The surface our binder covers is mostly helical, with strands and loops along one side, and it mixes aromatic and aliphatic side chains with charged ones. It belongs to a DUF1249 domain-containing protein from a Gammaproteobacteria bacterium.

Here is the target: MSLMLADSYIVPECIVQPRSFGGLMALYEGNYIKLNALITRLDQCSGHFMSYTAHDCDLQLIVEERTRYTCLLRLTYLFRVSENTLADPDLCAKVYFDAKMCEVRGWAKHHQHEVLRNLDYRYSGELNYRWSLNMMLSKWLDYLLDMGHAFPARQTR

And here is our starting point, an 81-residue minibinder with four helices: SMTKEEMKKTIRRMLNFFYGGGGNAELSEEDAKKNEELFELLMQLIEKYKMPNEEAVRVSFEIPLQLDPEQAIEFVKEELQ

In silico complex, binder last:
């Protein structure tokens, strides 16, 4: 168990044992750090928020079920398909402020496309599933930060 | 709505990001070859399923989110069979 993942958004392949207990805990800690880079005062905010950027999908944040020590959050890309909006990815995670960890609780699959259903079927497994969901969040958070998403929006640039 | 050129540009950006070391690293020659191979396979997949441009981006985003480059190439090749 290491605090090295405080800096580890750099490269996931630096984790020698990606499916180990220690590797998963480090991923939880890393995702917490990235969420706090994305969301100002995550420890205090509640409700619905939107992030808009010039070149990426609109991003919705919903923070709910807040206690002193935890909250549930939902992070959702809003894709426009024709004249409709589709929520995908649509992720639910629990944040533990005292432990400084974030754990993905669910990753909703709203897409109907056969290719994506085949992808989900092929790669769903019990322990690998928890690792995969949290790795997906880690990759997604890196991308969101790179695209300039923030809550509240940063108005420089 | 998204044009075909915007769709292609977006997919290339996504692959370069997820498989090219984040936003601050130049792609190695090996990584660039894998990214180009995967891009070409994705274009074939999009055509096979007649995906609208926005759906093509959605599908192409999920693959590198879940898979490493070798797994992604293998997966798309199997879907093309």
């Amino acid at each position: 168990m290491s605090l090295m993942l405080a800096d580890s958004y750099i490269v996931p392949e630096c984790i020698v044992q990606p499916r180990s207990f220690g590797g998963l805990m480090a991923l939880y800690e890393g995702n917490y750090i990235k969420l706090n880079a994305l969301i100002t005062r995550l420890d205090q905010c509640s409700g619905h928020f939107m992030s808009y950027t010039a070149h990426d999908c609109d991003l919705q944040l919903i923070v709910e079920e807040r206690t002193r020590y935890t909250c549930l959050l939902r992070l959702t890309y809003l894709f426009r398909v024709s004249e409709n909006t589709l929520a995908d990815p649509d992720l639910c995670a629990k944040v533990y402020f005292d432990a400084k960890m974030c754990e993905v609780r669910g990753w909703a699959k709203h897409h109907q496309h056969e290719v994506l259903r085949n992808l989900d079927y092929r790669y769903s497994g019990e322990l690998n599933y928890r690792w995969s969901l949290n790795m997906m969040l880690s990759k997604w958070l890196d991308y969101l930060l790179d695209m300039g998403h923030a809550f509240p929006a940063r108005q420089t640039r | 709505s998204m044009t075909k050129e915007e769709m292609k540009k977006t997919i290339r950006r996504m692959l370069n990001f997820f498989y090219g070391g984040g936003g601050n690293a130049e792609l190695s020659e090996e990584d660039a070859k894998k990214n180009e191979e995967l891009f070409e396979l994705l274009m074939q997949l999009i055509e096979k399923y007649k995906m609208p441009n926005e759906e093509a981006v959605r599908v192409s985003f999920e693959i590198p989110l879940q898979l490493d480059p070798e797994q992604a190439i293998e997966f798309v090749k199997e879907e093309l069979q």

Every structure and binding effect here is a model's prediction, not an experimental finding. Each round mutates the working design, meaning the best binder so far.

## Round 1: Phe17 and Val59

We begin with Phe17→Met and Val59→Ser. On helix 1, Phe17 lies against target Asp142, Tyr143 and Asp146; on helix 3, Val59 meets target His113, Val115 and Leu116. Computationally, this binder compares very unfavorably with the working design. No reliable complex emerges, perhaps because two separate patches lose hydrophobic packing at once.

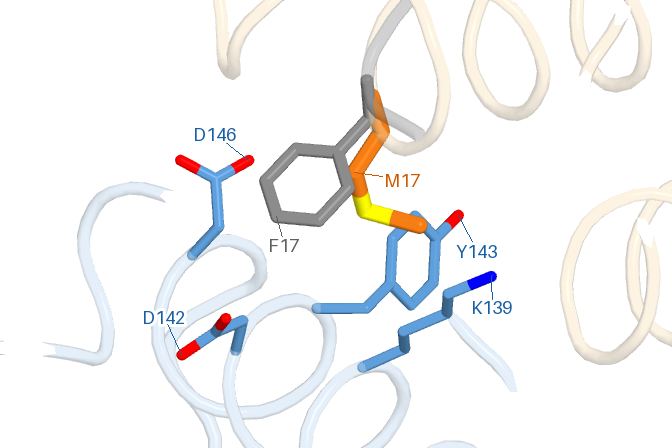
Phe17→Met on the earlier pose, old side chain gray and new orange, with target Lys139, Asp142, Tyr143 and Asp146 blue. Throughout, dashed lines are the polar contacts of just the one model drawn; a bond that most other predictions lack is treated as absent in the text.

## Round 2: Arg13 and Phe17

Next come Arg13→Tyr, where arginine touches target Met147, and Phe17→Tyr, beside target Tyr143. The pair leaves the complex's predicted stability about unchanged, and we keep neither. Both tyrosines meet target Tyr143, and Tyr17 hydrogen-bonds to target Asp146 and nearby backbone. Those bonds may only repay the cost of displacing water.

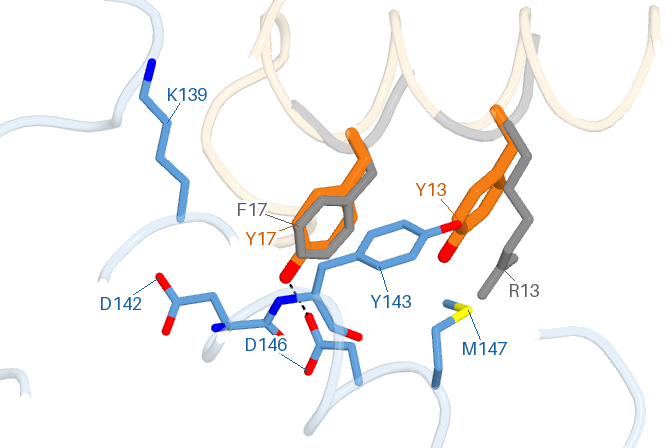
Arg13→Tyr and Phe17→Tyr, with target Tyr143, Asp146 and Met147.

## Round 3: Leu65

Leu65→Trp enlarges a helix 3 residue resting on target Met136 and Lys139. Honestly, the prediction looks like a step backward. Tryptophan reaches target Trp140 but leaves Lys139, which also loses its hydrogen bond to the backbone of binder Pro64. The ring probably displaces its neighbors.

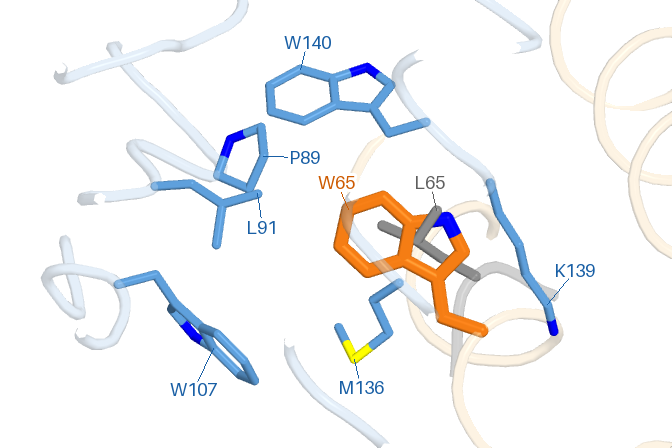
Leu65→Trp, with target Met136, Lys139 and Trp140.

## Round 4: Phe61

Phe61→Glu changes a helix 3 residue nestled among target Tyr77, Pro89, Trp140 and Tyr143. Computationally, the mutant binds far less favorably than the working design. It cannot be placed with confidence, plausibly because this aromatic pocket offers a buried charge no compensation.

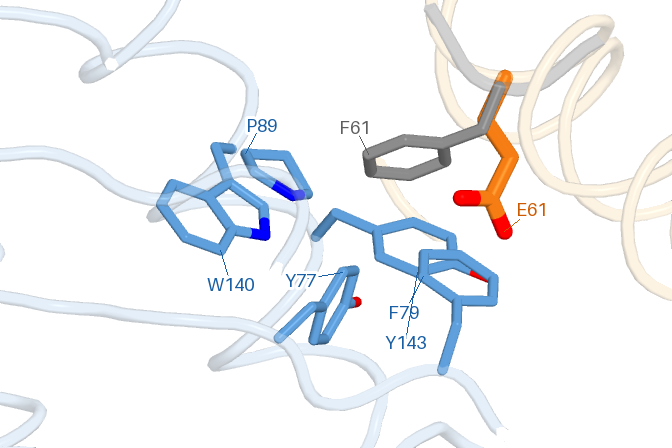
Phe61→Glu on the earlier pose, with target Tyr77, Pro89, Trp140 and Tyr143.

## Round 5: Glu47 and Ile63

Now take Glu47→Lys and Ile63→Leu. Glu47, on helix 2, has no lasting target contact, while Ile63, on helix 3, grazes target Leu119. The pair is predicted to stabilize the complex, and both enter the working design.

Leu63 settles against target Leu119, and Lys47 still has no steady partner. Binder Glu54 and Val57 pick up target Arg80 and Phe79, though some contacts elsewhere lapse. Leucine's shape may fit better, but we cannot credit either mutation alone.

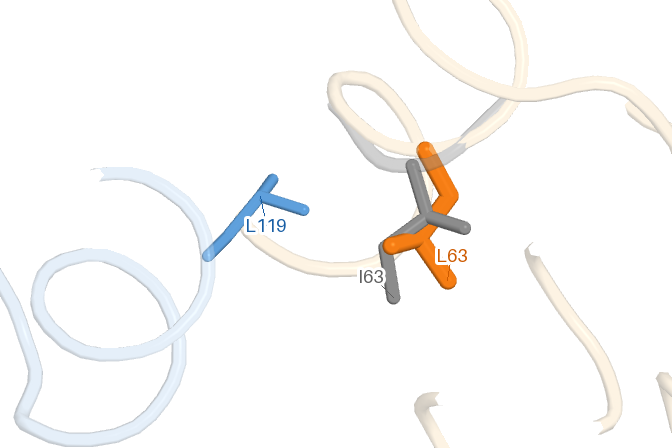
Ile63→Leu, with target Leu119.

## Round 6: Glu54

Glu54→Phe replaces the helix 3 residue leaning on target Arg80. This looks like an improvement in the model, and we carry it forward. The ring lies against target Phe79, Val81 and Leu86, and binder Leu65 gains contacts with target Trp107 and Lys139. The hydrophobic strand surface likely prefers an aromatic cover to a carboxylate.

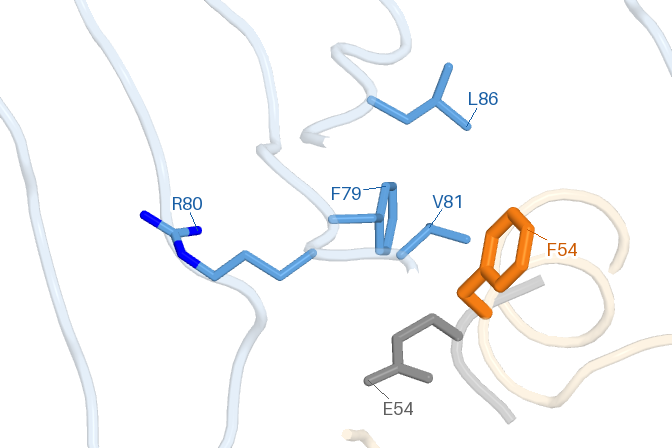
Glu54→Phe, with target Phe79, Arg80, Val81 and Leu86.

## Round 7: Arg13 and Gly23

Here we have Arg13→Ile and Gly23→Asn. Arg13 now hydrogen-bonds to the backbone of target His55 besides touching Met147; binder Gly23, in a loop, skims target Asp146. Computed binding compares unfavorably with the working design. Ile13 meets target Tyr143 and Met147, while Asn23 stays marginal. Losing the hydrogen bond may matter, as may losing glycine's flexibility.

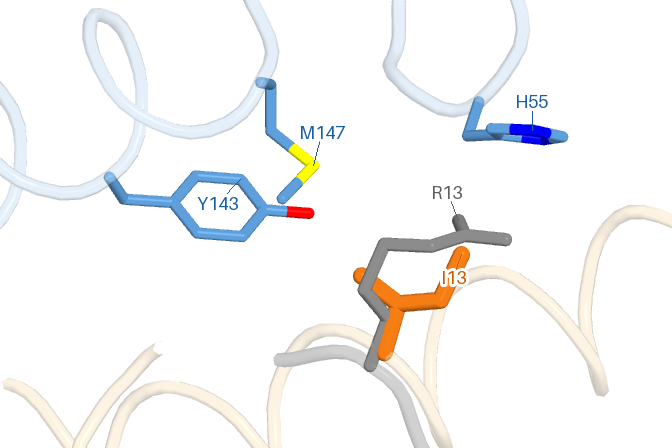
Arg13→Ile, with target His55, Tyr143 and Met147.

## Round 8: Arg13 and Glu55

Arg13→Tyr returns, with Glu55→His on helix 3. The old residues touch target His55 and Met147, and target His113, respectively. The predicted effect is a sharply destabilized complex. Tyr13 trades target His55 for Tyr143 and Asp146, and the new histidine only brushes target His111 and His113. Either loss could be responsible.

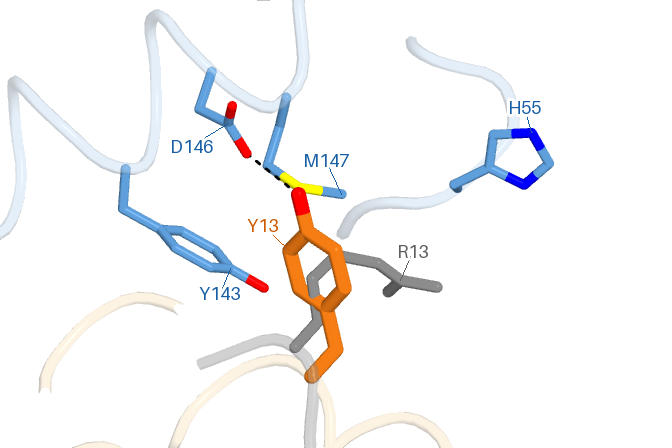
Arg13→Tyr, with target His55, Tyr143, Asp146 and Met147.

## Round 9: Gln71 and Glu74

On helix 4, Gln71→Arg alters a residue grazing target Tyr123, and Glu74→Leu one salt-bridged to target Arg122. The modelled mutant looks like a step backward. Arg71 remains peripheral and Leu74 finds no steady partner. The bridge is gone, but added positive charge near the target's arginine could also be the trouble.

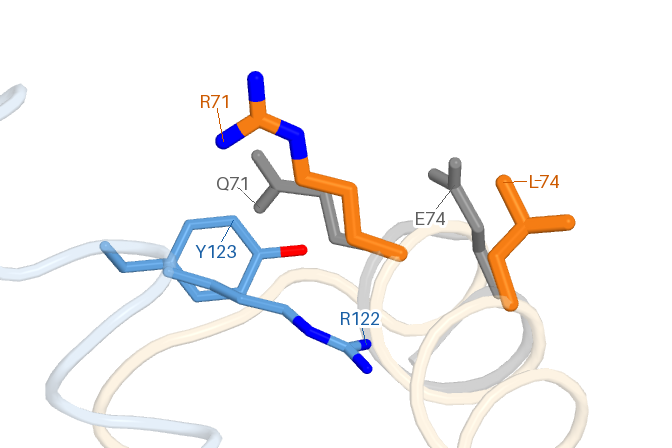
Gln71→Arg and Glu74→Leu, with target Arg122 and Tyr123.

## Round 10: Tyr49

Tyr49→His changes a helix 2 ring lying against target His113 and Val115. Computationally, it binds comparably to the working design, which stays. Histidine keeps the same partners, so a smaller ring seems sufficient.

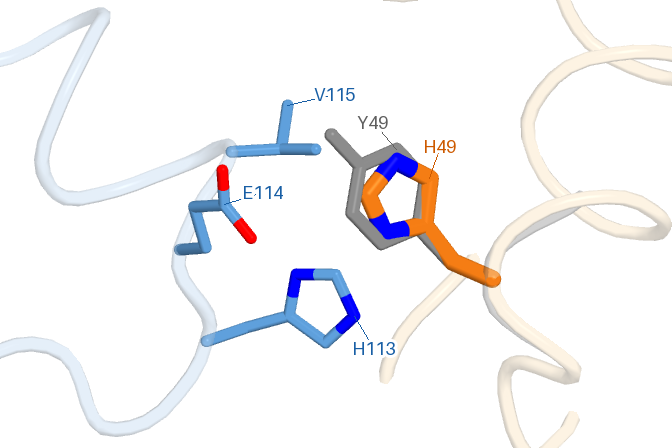
Tyr49→His, with target His113, Glu114 and Val115.

## Round 11: Arg58

Consider Arg58→Trp. This helix 3 arginine lies along target Phe79 and Leu86 and forms a salt bridge with Asp88. The mutation greatly destabilizes the predicted complex. Tryptophan reaches target His111 and Leu116, but the bridge disappears and binder Phe61 loses target Pro89. Extra bulk apparently cannot replace the charge pair.

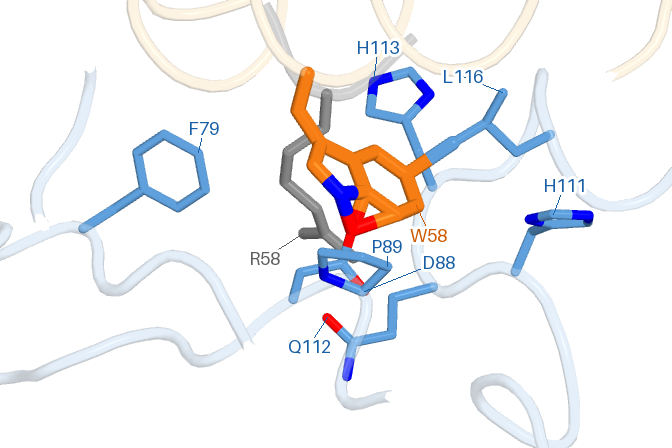
Arg58→Trp, with target Phe79, Asp88, His111 and Leu116.

## Round 12: Met14 and Pro64

Met14→Gln comes with Pro64→Met. Met14, on helix 1, touches target Tyr143, and Pro64's backbone hydrogen-bonds to target Lys139. Honestly, this prediction looks like a long step backward. There is no trustworthy structure to explain it; added polarity or an altered helix 3 shape might contribute.

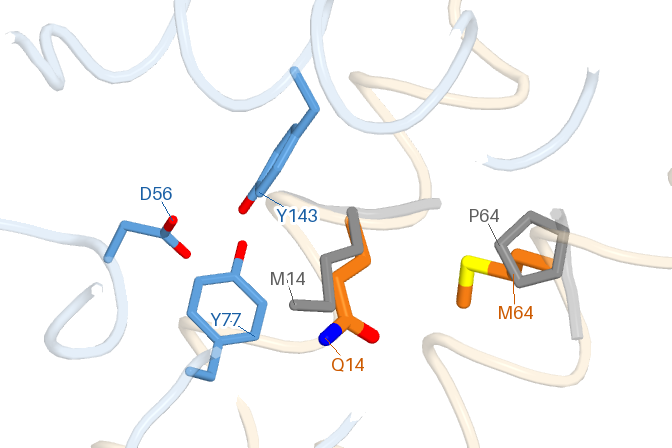
Met14→Gln and Pro64→Met on the earlier pose, with target Asp56, Tyr77 and Tyr143.

## Round 13: Glu55

Glu55→Asn shortens and neutralizes the side chain against target His113. Computed binding is less favorable than the working design's. Asparagine keeps that contact, but binder Arg58 slips off target Phe79 and Leu86, so the cost may be indirect.

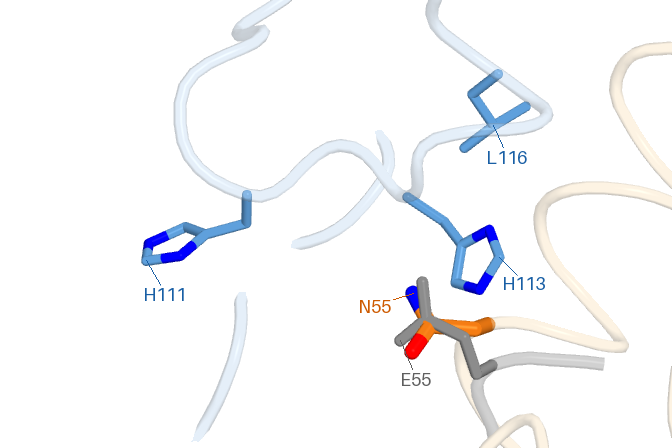
Glu55→Asn, with target His111, His113 and Leu116.

## Round 14: Leu67

Leu67→Trp sits in the loop after helix 3, where leucine touches target Leu119 and Tyr123. It strongly destabilizes the modelled complex. Tryptophan keeps only Leu119, and binder Gln66 loses its hold on that residue, suggesting the ring is too large to sit properly.

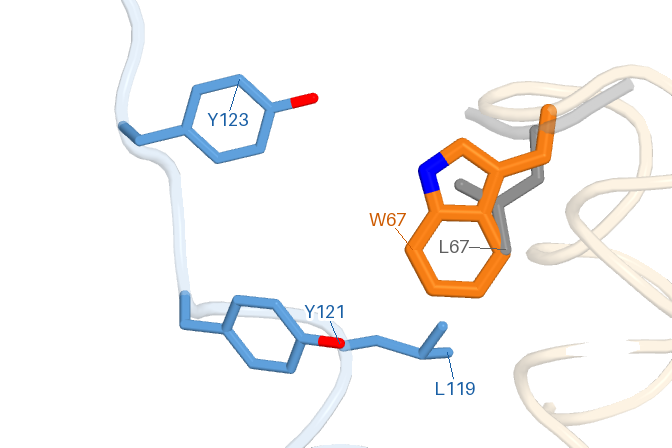
Leu67→Trp, with target Leu119, Tyr121 and Tyr123.

## Round 15: Thr10 and Phe54

Now we have Thr10→Met and Phe54→Ser. Thr10, on helix 1, skims target His55 and Tyr143; Phe54 covers target Phe79, Val81 and Leu86. The prediction looks like a setback. Met10 reaches target Asp56 and Cys57, but Ser54 retains only target Phe79. Uncovering the hydrophobic patch probably hurts, consistent with round 6.

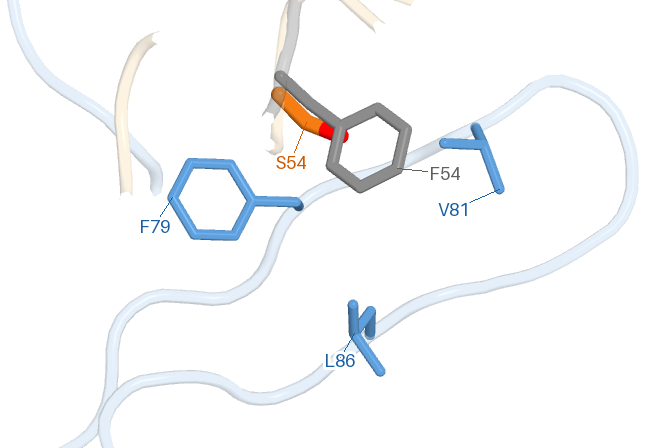
Phe54→Ser, with target Phe79, Val81 and Leu86.

## Round 16: Phe17 and Glu74

Phe17→Arg replaces the ring against target Asp142, Tyr143 and Asp146, and Glu74→Asn the partner of target Arg122. Computationally, this binder falls far below the working design. Arg17 forms a salt bridge with target Asp146 but leaves Asp142, and Asn74 disengages. The missing ring may be the larger cost, though the pair doesn't isolate it.

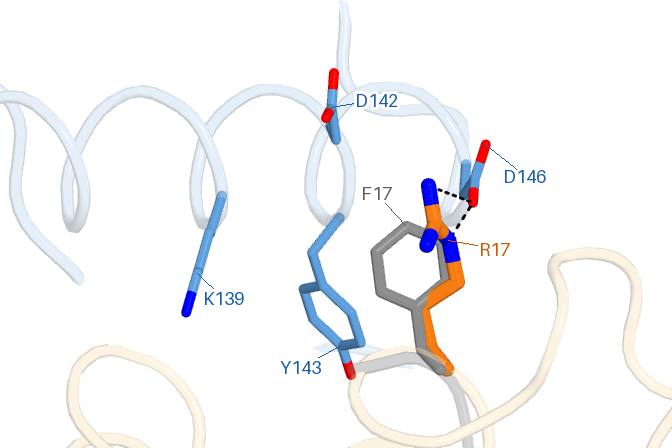
Phe17→Arg, with target Asp142, Tyr143 and Asp146.

## Round 17: Arg58

Arg58→Glu reverses the charge paired with target Asp88. The complex is predicted to be much less stable. Glutamate now faces another acid and loses target Phe79 and Leu86. As with tryptophan, losing the salt bridge is a likely cause, here compounded by repulsion.

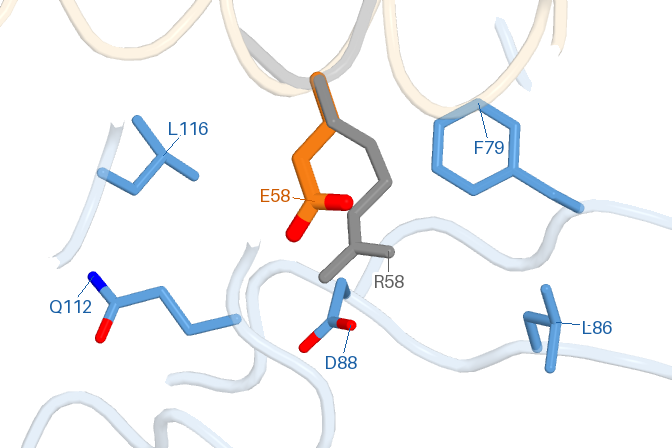
Arg58→Glu, with target Phe79, Leu86 and Asp88.

## Round 18: Glu74

Glu74→Asp shortens the acid bridging to target Arg122. Honestly, the prediction looks like a wash, and glutamate stays. Aspartate makes no lasting contact, so this bridge seems dispensable, at least while the negative charge remains.

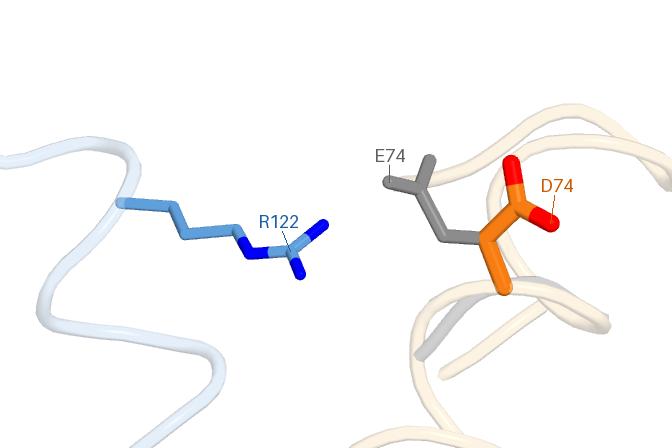
Glu74→Asp, with target Arg122.

## Round 19: Glu79

Glu79→Ile replaces a helix 4 residue hydrogen-bonded to target Asn118. Computed binding is comparable to the working design's, so we keep glutamate. Isoleucine touches target Val115 instead, apparently an even exchange of polar for hydrophobic contact.

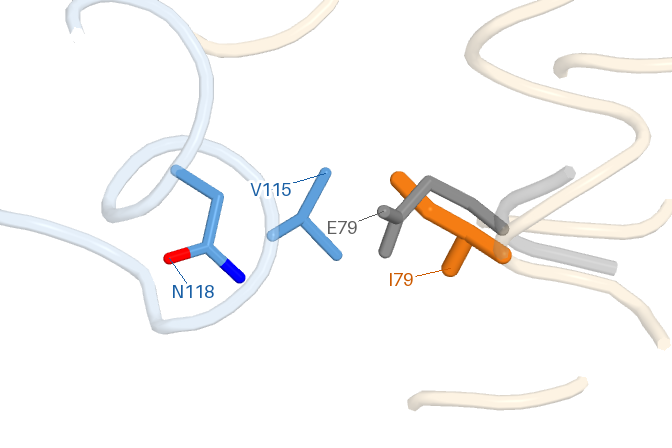
Glu79→Ile, with target Val115 and Asn118.

## What this target wants

The best design comes from round 6 and carries Glu47→Lys, Glu54→Phe and Ile63→Leu. It is predicted to bind far better than the start, with a confidently modelled interface.

Here is its sequence: SMTKEEMKKTIRRMLNFFYGGGGNAELSEEDAKKNEELFELLMQLIKKYKMPNFEAVRVSFELPLQLDPEQAIEFVKEELQ

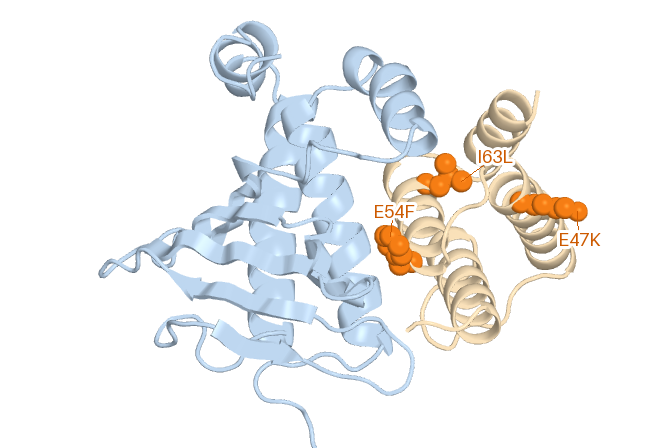
The whole final complex, target pale blue and binder pale orange, with the mutated side chains as orange spheres.

The predictions favor an interface built around binder helix 3. They want a hydrophobic ring at position 54 over target Phe79, Val81 and Leu86, arginine at 58 against target Asp88, and phenylalanine at 61 in the aromatic pocket. Leucine suits 65 and 67, and probably 63, while glutamate is preferred at 55.

On helix 1, they favor an aromatic residue at 17 against target Tyr143, along with Met14 and Arg13. That evidence comes from paired mutations, as does the case for keeping binder Val59 and Pro64. The binder's edges are more forgiving, accepting histidine at 49, aspartate at 74 and isoleucine at 79.

The predictions argue against acids at 58 or 61, and against tryptophan at 58, 65 or 67. Added bulk appears to pay where hydrophobic target surface lies uncovered, and to cost where a side chain already fits.